# Designing a nanobody against an EthD domain protein

The target is an EthD domain-containing protein from Sphingomonadaceae, possibly a single domain of it. The nanobody faces a surface of helices and loops that mixes hydrophobic and charged residues.

Target sequence: MKLLCLLKRKAGMTAQEFRDYYEANHVPLVTRLLPFFTAYERNYRNPEHEFAPAHVGNQFTGPDFDVVTEISFASAEDYRRMLAALEDPAIGEPIRRDEENFLDRDSLALYMVDTISSPGAITPS

Starting nanobody: DVQLQESGGGLVQAGGSLRLSCAASGSIFSGGAAGWWRQAPGKEREFVARIFRGETKVLADSVKGRFTISIDSAENTLALQMNRLKPEDTAVYYCFAIDERVYWGQGTQVTVSS

A model of the two together, with the target as the first chain:
């Protein structure tokens, strides 16, 4: 089970400042306080490699976001435990306050998704 | 409904050791997240340590290398071993566990004299 978070940087921040803050401050905070996930991944846009496949037009002009964060859970129960932890002010307030330092919180978009994978021809090393 | 009860607090000289214990009325420690927060006078609660499913441990930077968190599955207890204690470690220590909600103990006082 996987949660997708589409996040946009706070007004006045550069993309680099946003990434630096998120990786150095928010990621360690979340990992310390919320142990319920099997993976915590941040997918930043990579404009250098954004060229569309020839069979479609330019498709890299879609939704405005800075990062897609993926959070994976072994079960729905572990996700519910994360939600219960966030409701407690001792745990949730430090996280909420830190989000105000780097996120546009009004633009947050969350999606719970089913992940279906196929093996690739190339084995990762 | 789960109840948590801390024990092992007290007065100790700087450089000394204490072992805190937390007993649960249910089998909550092996399946979920549990740990310790502390609160010094006039300060907000601060994270100390947590363990997830008896295995994955995280400690605050201020206690890393001095404190150890563990679960005794046979006794259904959570423990915090505190070594090389400093006056800055003086606080009420609260056991917590997370399942359908966050459960807190009533706290145990730790006082480290210089």
């Amino acid at each position: 089970m996987k949660l997708l978070c589409l996040l946009k940087r706070k007004a006045g921040m550069t993309a680099q400042e946003f990434r630096d803050y998120y990786e150095a401050n928010h990621v360690p905070l979340v990992t310390r306080l919320l142990p319920f996930f099997t993976a915590y991944e941040r997918n930043y846009r990579n404009p250098e490699h954004e060229f569309a496949p020839a069979h479609v037009g330019n498709q890299f002009t879609g939704p405005d976001f800075d990062v897609v964060t993926e959070i994976s859970f072994a079960s729905a129960e572990d996700y519910r435990r994360m939600l219960a932890a966030l409701e407690d002010p001792a745990i949730g307030e430090p996280i909420r306050r830190d989000e105000e330092n780097f996120l546009d919180r009004d633009s947050l978009a969350l999606y719970m998704v089913d992940t279906i994978s196929s093996p690739g021809a190339i084995t990762p090393s | 409904d789960v109840q948590l009860q801390e024990s092992g607090g007290g007065l100790v000289q700087a450089g000394g050791s204490l072992r805190l214990s937390c007993a649960a009325s249910g089998s909550i420690f092996s399946g979920g997240a549990a740990g310790w927060w502390r609160q010094a006078p006039g300060k907000e609660r601060e994270f100390v340590a947590r363990i997830f499913r008896g295995e994955t441990k995280v400690l605050a930077d201020s206690v890393k290398g001095r404190f150890t968190i563990s679960i005794d599955s046979a006794e259904n207890t959570l423990a915090l071993q505190m070594n090389r204690l400093k006056p800055e470690d003086t606080a009420v220590y609260y056991c917590f566990a997370i399942d359908e909600r966050v459960y807190w103990g009533q706290g145990t006082q730790v006082t480290v004299s210089s």

All structures and binding outcomes here are computed predictions, not measurements. Residues are numbered sequentially along each chain, without an antibody numbering scheme.

Target Pro35 and Phe36 form a hydrophobic loop, preceded by helical Thr31, Arg32 and Leu33. Another target stretch carries the charged Glu77, Asp78 and Arg81, then Ala85, Asp88 and Ala90. Each step mutates the best design so far, called the reference, and is compared with it.

## The hydrophobic loop and its surroundings

What does R50F/F52S/V58N/I98L do to the starting nanobody?

Predicted affinity is lower, so the start remains the reference. There, binder Arg50 hydrogen-bonds to the target backbone at Thr31 and Arg32, Phe52 covers target Pro35 and Phe36, Val58 meets target Arg32, and Ile98 rests against target Phe36 and Ala85. The variant cannot be placed reliably, and no single mutation can be blamed.

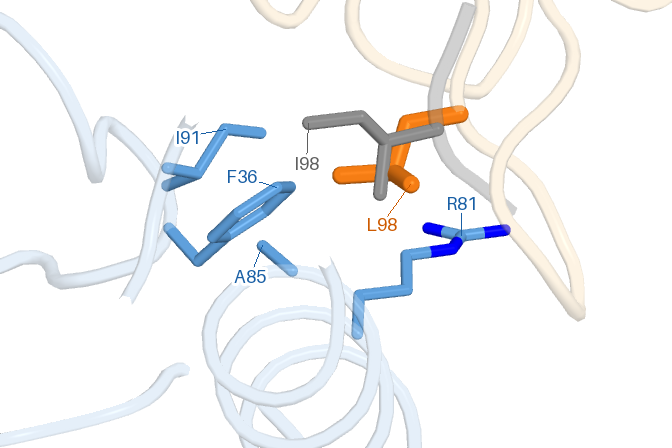
I98L is overlaid on the earlier pose, with the old side chain gray, the new one orange, and target Phe36, Arg81, Ala85 and Ile91 blue. These views use one predicted model apiece and draw its polar contacts as dashes; only those that persist from model to model count as bonds in the text.

How does A33L in CDR1 fare?

It is expected to enhance affinity greatly and gives the new reference. Binder Ala33 touches only target Phe36, whereas leucine also reaches Pro35, probably covering the hydrophobic loop more fully. Elsewhere, binder Trp104 gains contact with target Ile91, binder Glu100 comes near the like-charged target Glu77, and binder Gly31 loses its backbone hydrogen bond to target Arg81.

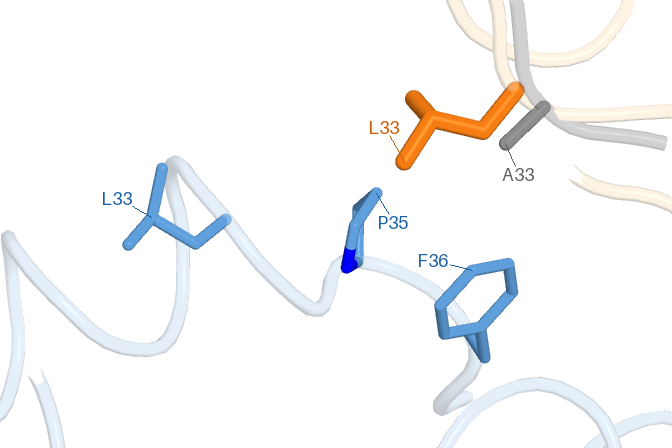
A33L is shown with target Leu33, Pro35 and Phe36.

What comes of G31D/V58Y?

The pair is predicted to be tolerated, with about the same affinity, and is not kept. Binder Gly31 has no stable contact, and aspartate only grazes target Arg81. Tyrosine lies against target Arg32 as valine does, so the interface changes little.

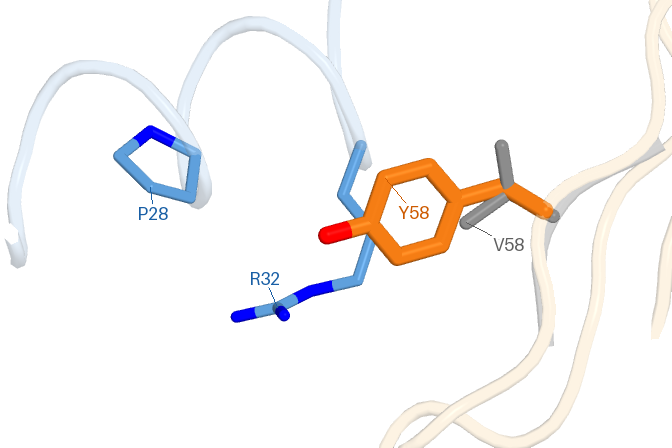
V58Y appears beside target Pro28 and Arg32.

What happens with I98F in CDR3?

Predicted affinity is far lower, and the reference stands. Binder Ile98 sits against target Phe36 and Ala85, while the phenylalanine variant has no dependable pose. A rigid aromatic ring may fit this spot poorly.

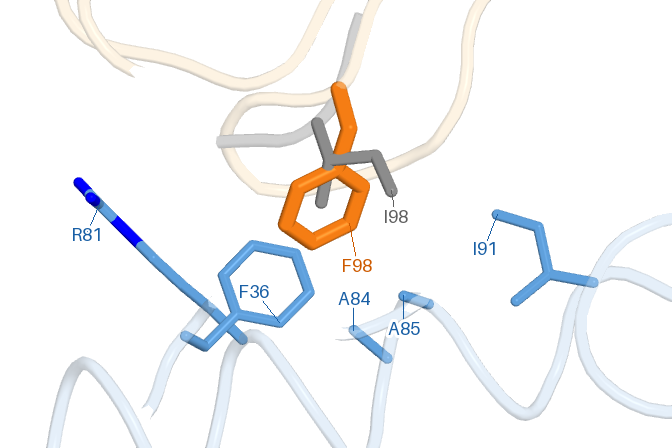
I98F is drawn among target Phe36, Arg81, Ala85 and Ile91.

And I98L on its own?

This is also expected to reduce affinity sharply, so isoleucine stays. No trustworthy pose shows whether the contacts with target Phe36 and Ala85 survive. Leucine matches isoleucine in size but branches farther from the backbone, suggesting that shape matters here beyond bulk or hydrophobicity.

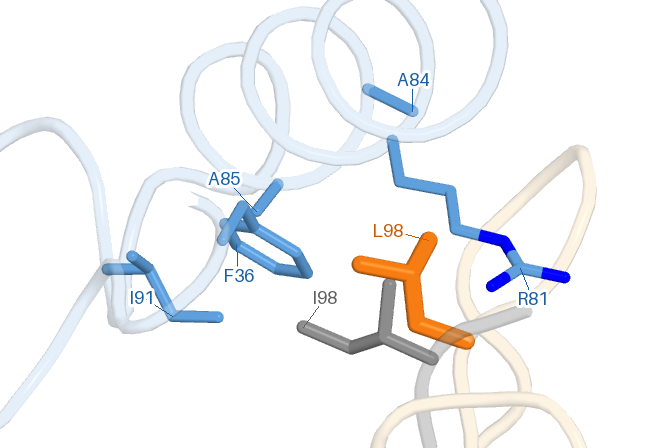
I98L is shown with target Phe36, Arg81, Ala85 and Ile91.

## CDR2 and the target backbone

Where does G31T/R50K/F52P/E100P lead?

The set is predicted to be very damaging and is dropped. In the reference, Gly31 has no lasting partner, Glu100 lies near target Glu77, and Arg50 and Phe52 both meet target Pro35. The variant's placement is uncertain. Prolines could distort the binder's loops, but this step cannot separate the causes.

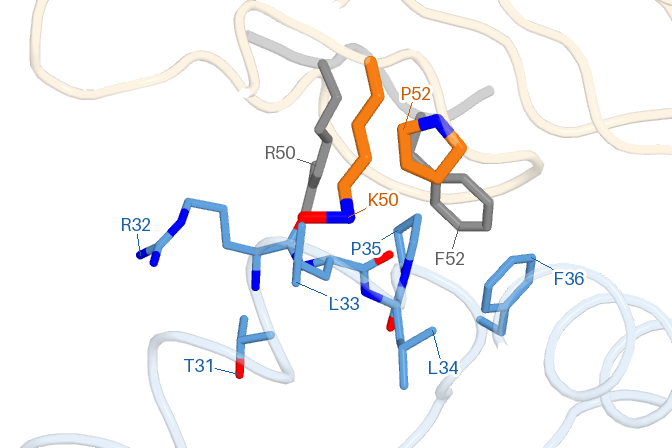
R50K/F52P is shown along target residues Thr31 to Phe36.

What does R50K do alone?

Predicted affinity is much lower, and arginine is retained. Binder Arg50 touches target Pro35 and hydrogen-bonds to the backbone of target Thr31 and Arg32, whereas lysine yields no reliable pose. Since the positive charge is preserved, the likely requirement is arginine's flat guanidinium group, which can donate hydrogen bonds to neighboring carbonyls at once.

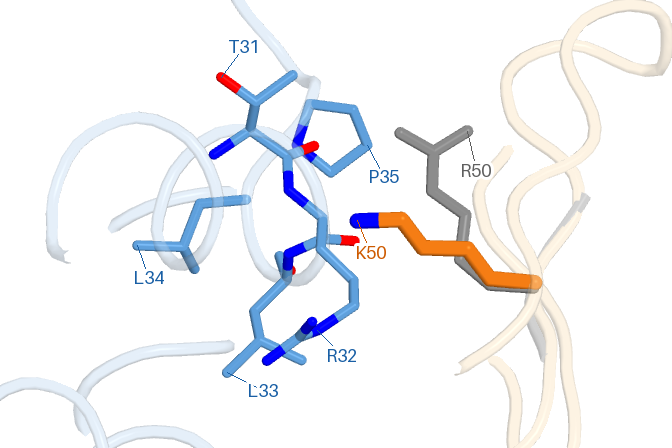
R50K is overlaid on the earlier pose beside target Thr31, Arg32 and Pro35.

## The charged helix and the rim

How does I28V/G31D/R53K/V58Y compare?

It is predicted to be advantageous, and all four mutations enter the reference. Binder Asp31 now makes a salt bridge and a backbone hydrogen bond with target Arg81, though it lies near target Glu77. Lys53, like the arginine it replaces, pairs with target Asp78 close to Arg81. Tyr58 keeps the contact with target Arg32, and binder position 28 stays off the interface. Binder Ile98 also gains target Arg81, while binder Glu100 is no longer near target Glu77.

Because G31D/V58Y alone makes little difference, I28V, R53K or the combination presumably matters, but none is isolated.

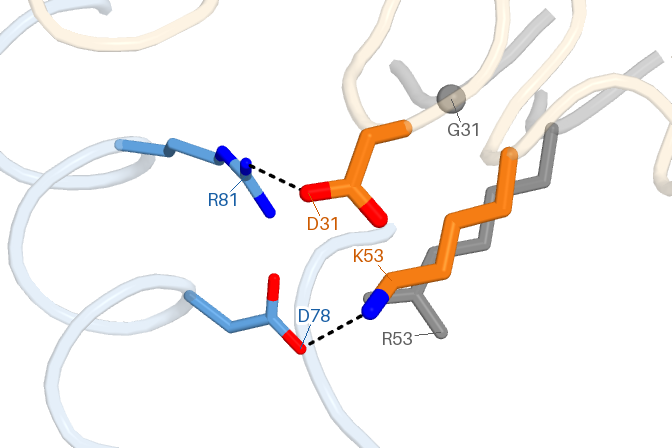
R53K/G31D appears with target Asp78 and Arg81.

What is the effect of D31L/I98Y?

The pair is expected to reduce affinity greatly and is not adopted. Leucine cannot form Asp31's salt bridge to target Arg81, and tyrosine replaces the isoleucine lying against target Phe36, Arg81 and Ala85. No clear pose emerges. The loss fits the other replacements of binder Ile98, though D31L may contribute.

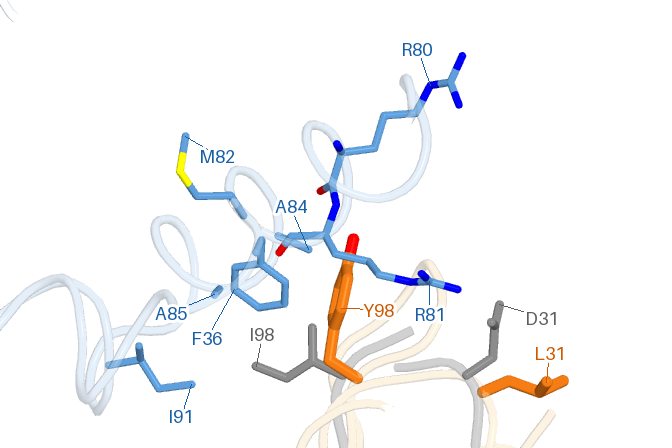
I98Y/D31L is overlaid on the earlier pose near target Phe36, Arg81 and Ala85.

What follows from T56D/R101W?

Predicted affinity is higher, and this variant becomes the reference. Binder Thr56 has no persistent contact, and aspartate only brushes target Pro35. Binder Arg101 skims target Ala84, while tryptophan finds no steady partner. These contacts do not explain the gain.

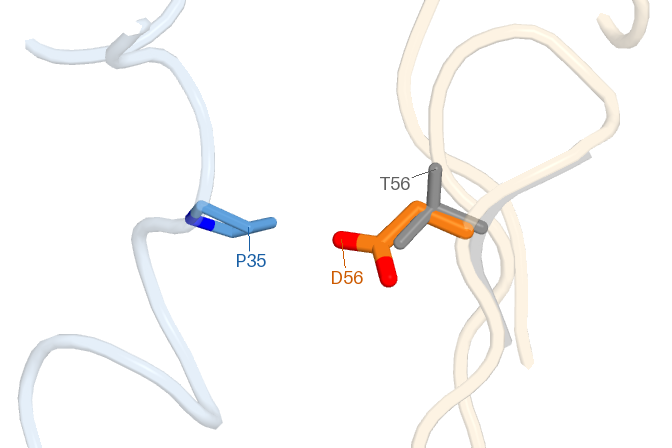
T56D is shown with target Pro35.

## The CDR loops across both target stretches

How does the interface respond to F52L/D99E?

The change is predicted to be damaging, so the reference holds. Binder Phe52 covers target Pro35 and Phe36, but Leu52 lies against target Glu77 and Arg81 instead. Binder Asp99 forms a salt bridge with target Arg81, which the longer glutamate does not maintain. Binder Trp37 and Val102 also lose target Ala90 and Ala84, respectively. Either mutation could be responsible.

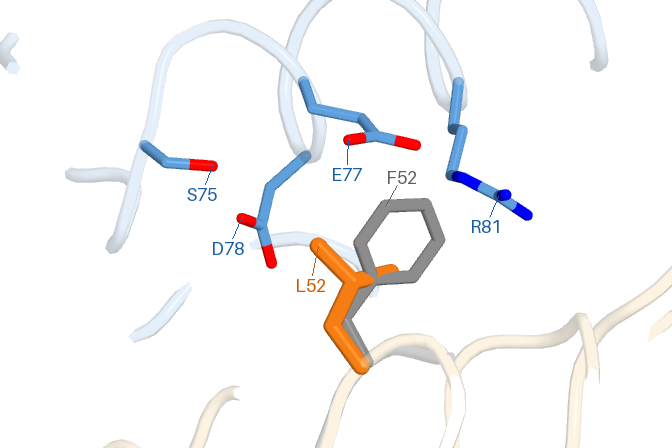
F52L is shown near target Glu77, Asp78 and Arg81, with the old binder overlaid on the new pose.

What about D31Q/R50L?

Predicted affinity is far lower, and neither mutation is kept. In the reference, Asp31 has a backbone hydrogen bond to target Arg81, and Arg50 bonds to the target backbone at Thr31 and Arg32. The variant cannot be positioned with confidence. Leucine's side chain donates no hydrogen bonds, a plausible cause, although D31Q is not ruled out.

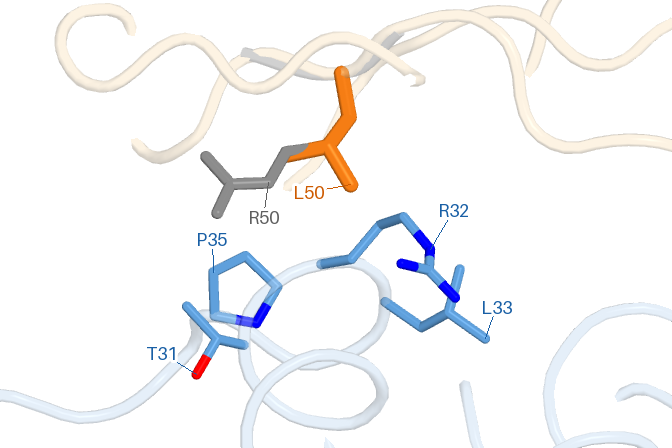
R50L is overlaid on the earlier pose beside target Thr31, Arg32 and Pro35.

How does D31E/F52I turn out?

It is expected to reduce affinity steeply and is set aside. The nanobody adopts a different pose, in which Glu31 only grazes target Arg81, without Asp31's hydrogen bond. Ile52 makes glancing contact with target Glu77, Asp78 and Arg81 in place of Phe52's hold on Pro35 and Phe36. As with the Leu52 variant, this hints that the aromatic ring helps seat CDR2 on the hydrophobic loop.

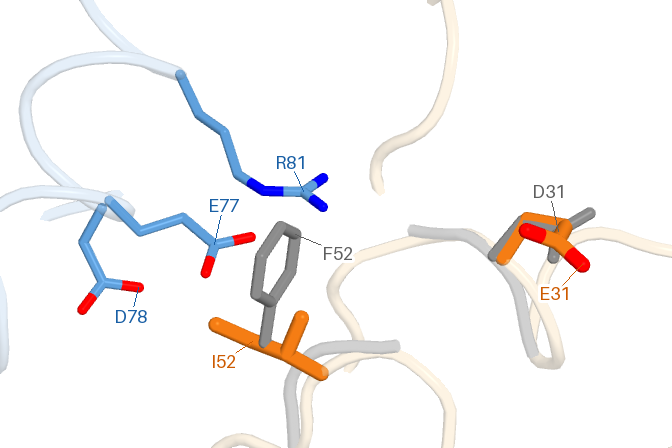
F52I/D31E appears with target Glu77, Asp78 and Arg81, with the old binder overlaid on the new pose.

What does G32R/R50Y/K53D/D99G bring?

This set is predicted to be severely damaging, leaving the reference unchanged. It removes binder Arg50's hydrogen-bonding group and the salt bridges from Lys53 to target Asp78 and from Asp99 to target Arg81. It may also set like charges together, with Asp53 by target Asp78 and binder Arg32 where glycine brushes target Arg81. Without a credible pose, these remain inferences.

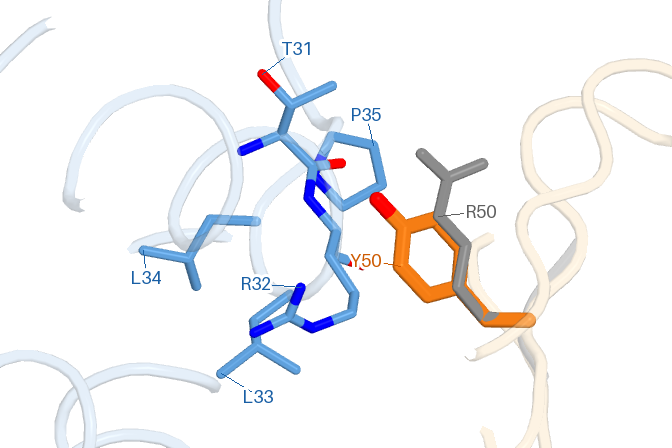
R50Y is overlaid on the earlier pose along target Thr31 to Pro35.

And R50Y/D56Y?

Again predicted affinity is much lower, and the reference stays. Binder Asp56 only skims target Pro35, while Arg50 bonds to the target backbone, and the variant has no settled pose. Losing arginine seems the likelier cause, given the result for R50K alone.

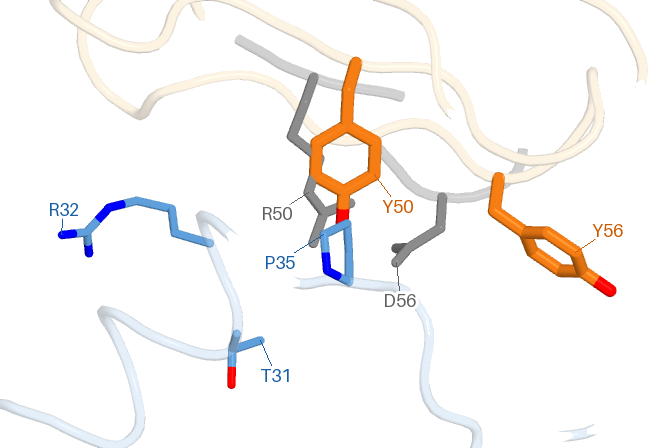
R50Y/D56Y is drawn with target Thr31, Arg32 and Pro35.

What results from D31Q/L33E?

The pair is expected to reduce affinity markedly and is discarded. Binder Asp31 hydrogen-bonds to target Arg81 and binder Leu33 covers target Pro35 and Phe36, but the variant's contacts cannot be established. Burying glutamate's charge against that nonpolar surface is probably costly, though the glutamine may share the blame.

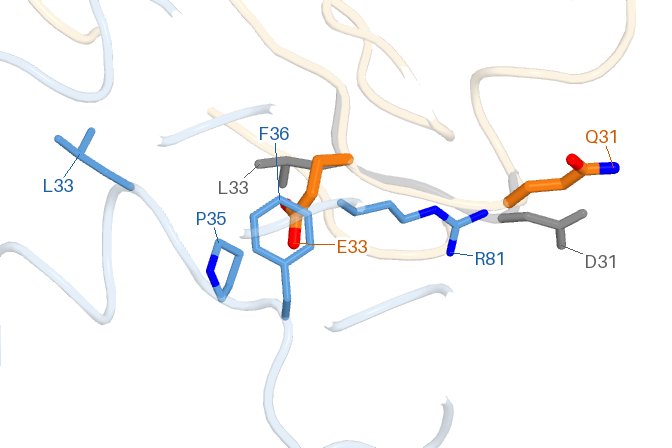
L33E/D31Q is overlaid on the earlier pose near target Pro35, Phe36 and Arg81.

How does G32R/L33Y/Y58L/D99Y fare?

Predicted affinity is far lower, so the reference is retained. Binder Gly32, which brushes target Arg81, gains a like charge, and binder Asp99 loses the charge that pairs with it. Tyrosine may crowd target Pro35 and Phe36 where binder Leu33 fits, and leucine replaces the ring lying on target Arg32. No reliable pose is found, and the effects cannot be separated.

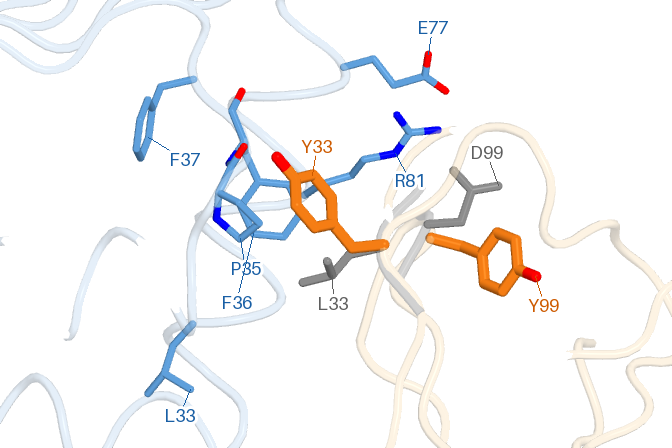
L33Y/D99Y is overlaid on the earlier pose with target Pro35, Phe36, Glu77 and Arg81.

## The whole interface

The best design carries I28V/G31D/A33L/R53K/T56D/V58Y/R101W. Its predicted affinity is far higher than the start's, and its interface is modelled with confidence.

Final nanobody: DVQLQESGGGLVQAGGSLRLSCAASGSVFSDGLAGWWRQAPGKEREFVARIFKGEDKYLADSVKGRFTISIDSAENTLALQMNRLKPEDTAVYYCFAIDEWVYWGQGTQVTVSS

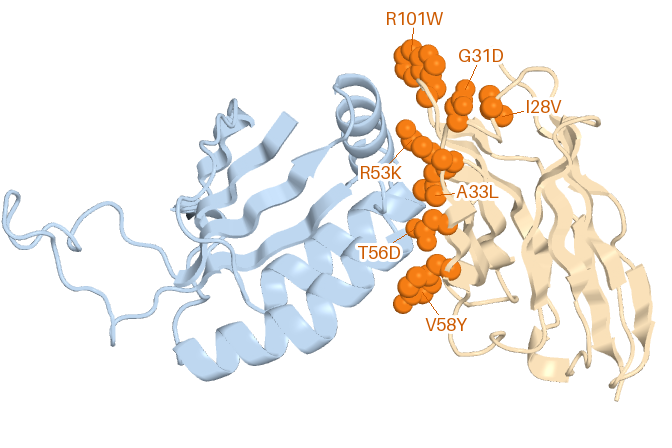
The final complex shows the target in pale blue and the binder in pale orange, with side chains that differ from the start as orange spheres.

The predictions most clearly favor three binder residues, each supported by single mutations. Leu33 supplies a medium-sized hydrophobic side chain over target Pro35 and Phe36. Arg50 hydrogen-bonds to the target backbone at Thr31 and Arg32, and the β-branched Ile98 fits against target Phe36, Arg81 and Ala85.

With weaker evidence from combined mutations, they favor an aromatic Phe52 on the hydrophobic loop, a positive residue at binder position 53 facing target Asp78, and Asp31 and Asp99 by target Arg81. The binder framework adds contacts that no step tests: Trp37, Phe47 and Trp104 together cover target Arg32, Leu33, Asp88, Ala90 and Ile91, and Glu44 pairs with target Arg97.

The predictions argue against replacing Arg50 or Ile98, even with lysine or leucine. Less certainly, they disfavor losing the ring at binder position 52, putting glutamate or tyrosine at binder position 33, and removing the salt bridges to target Asp78 and Arg81.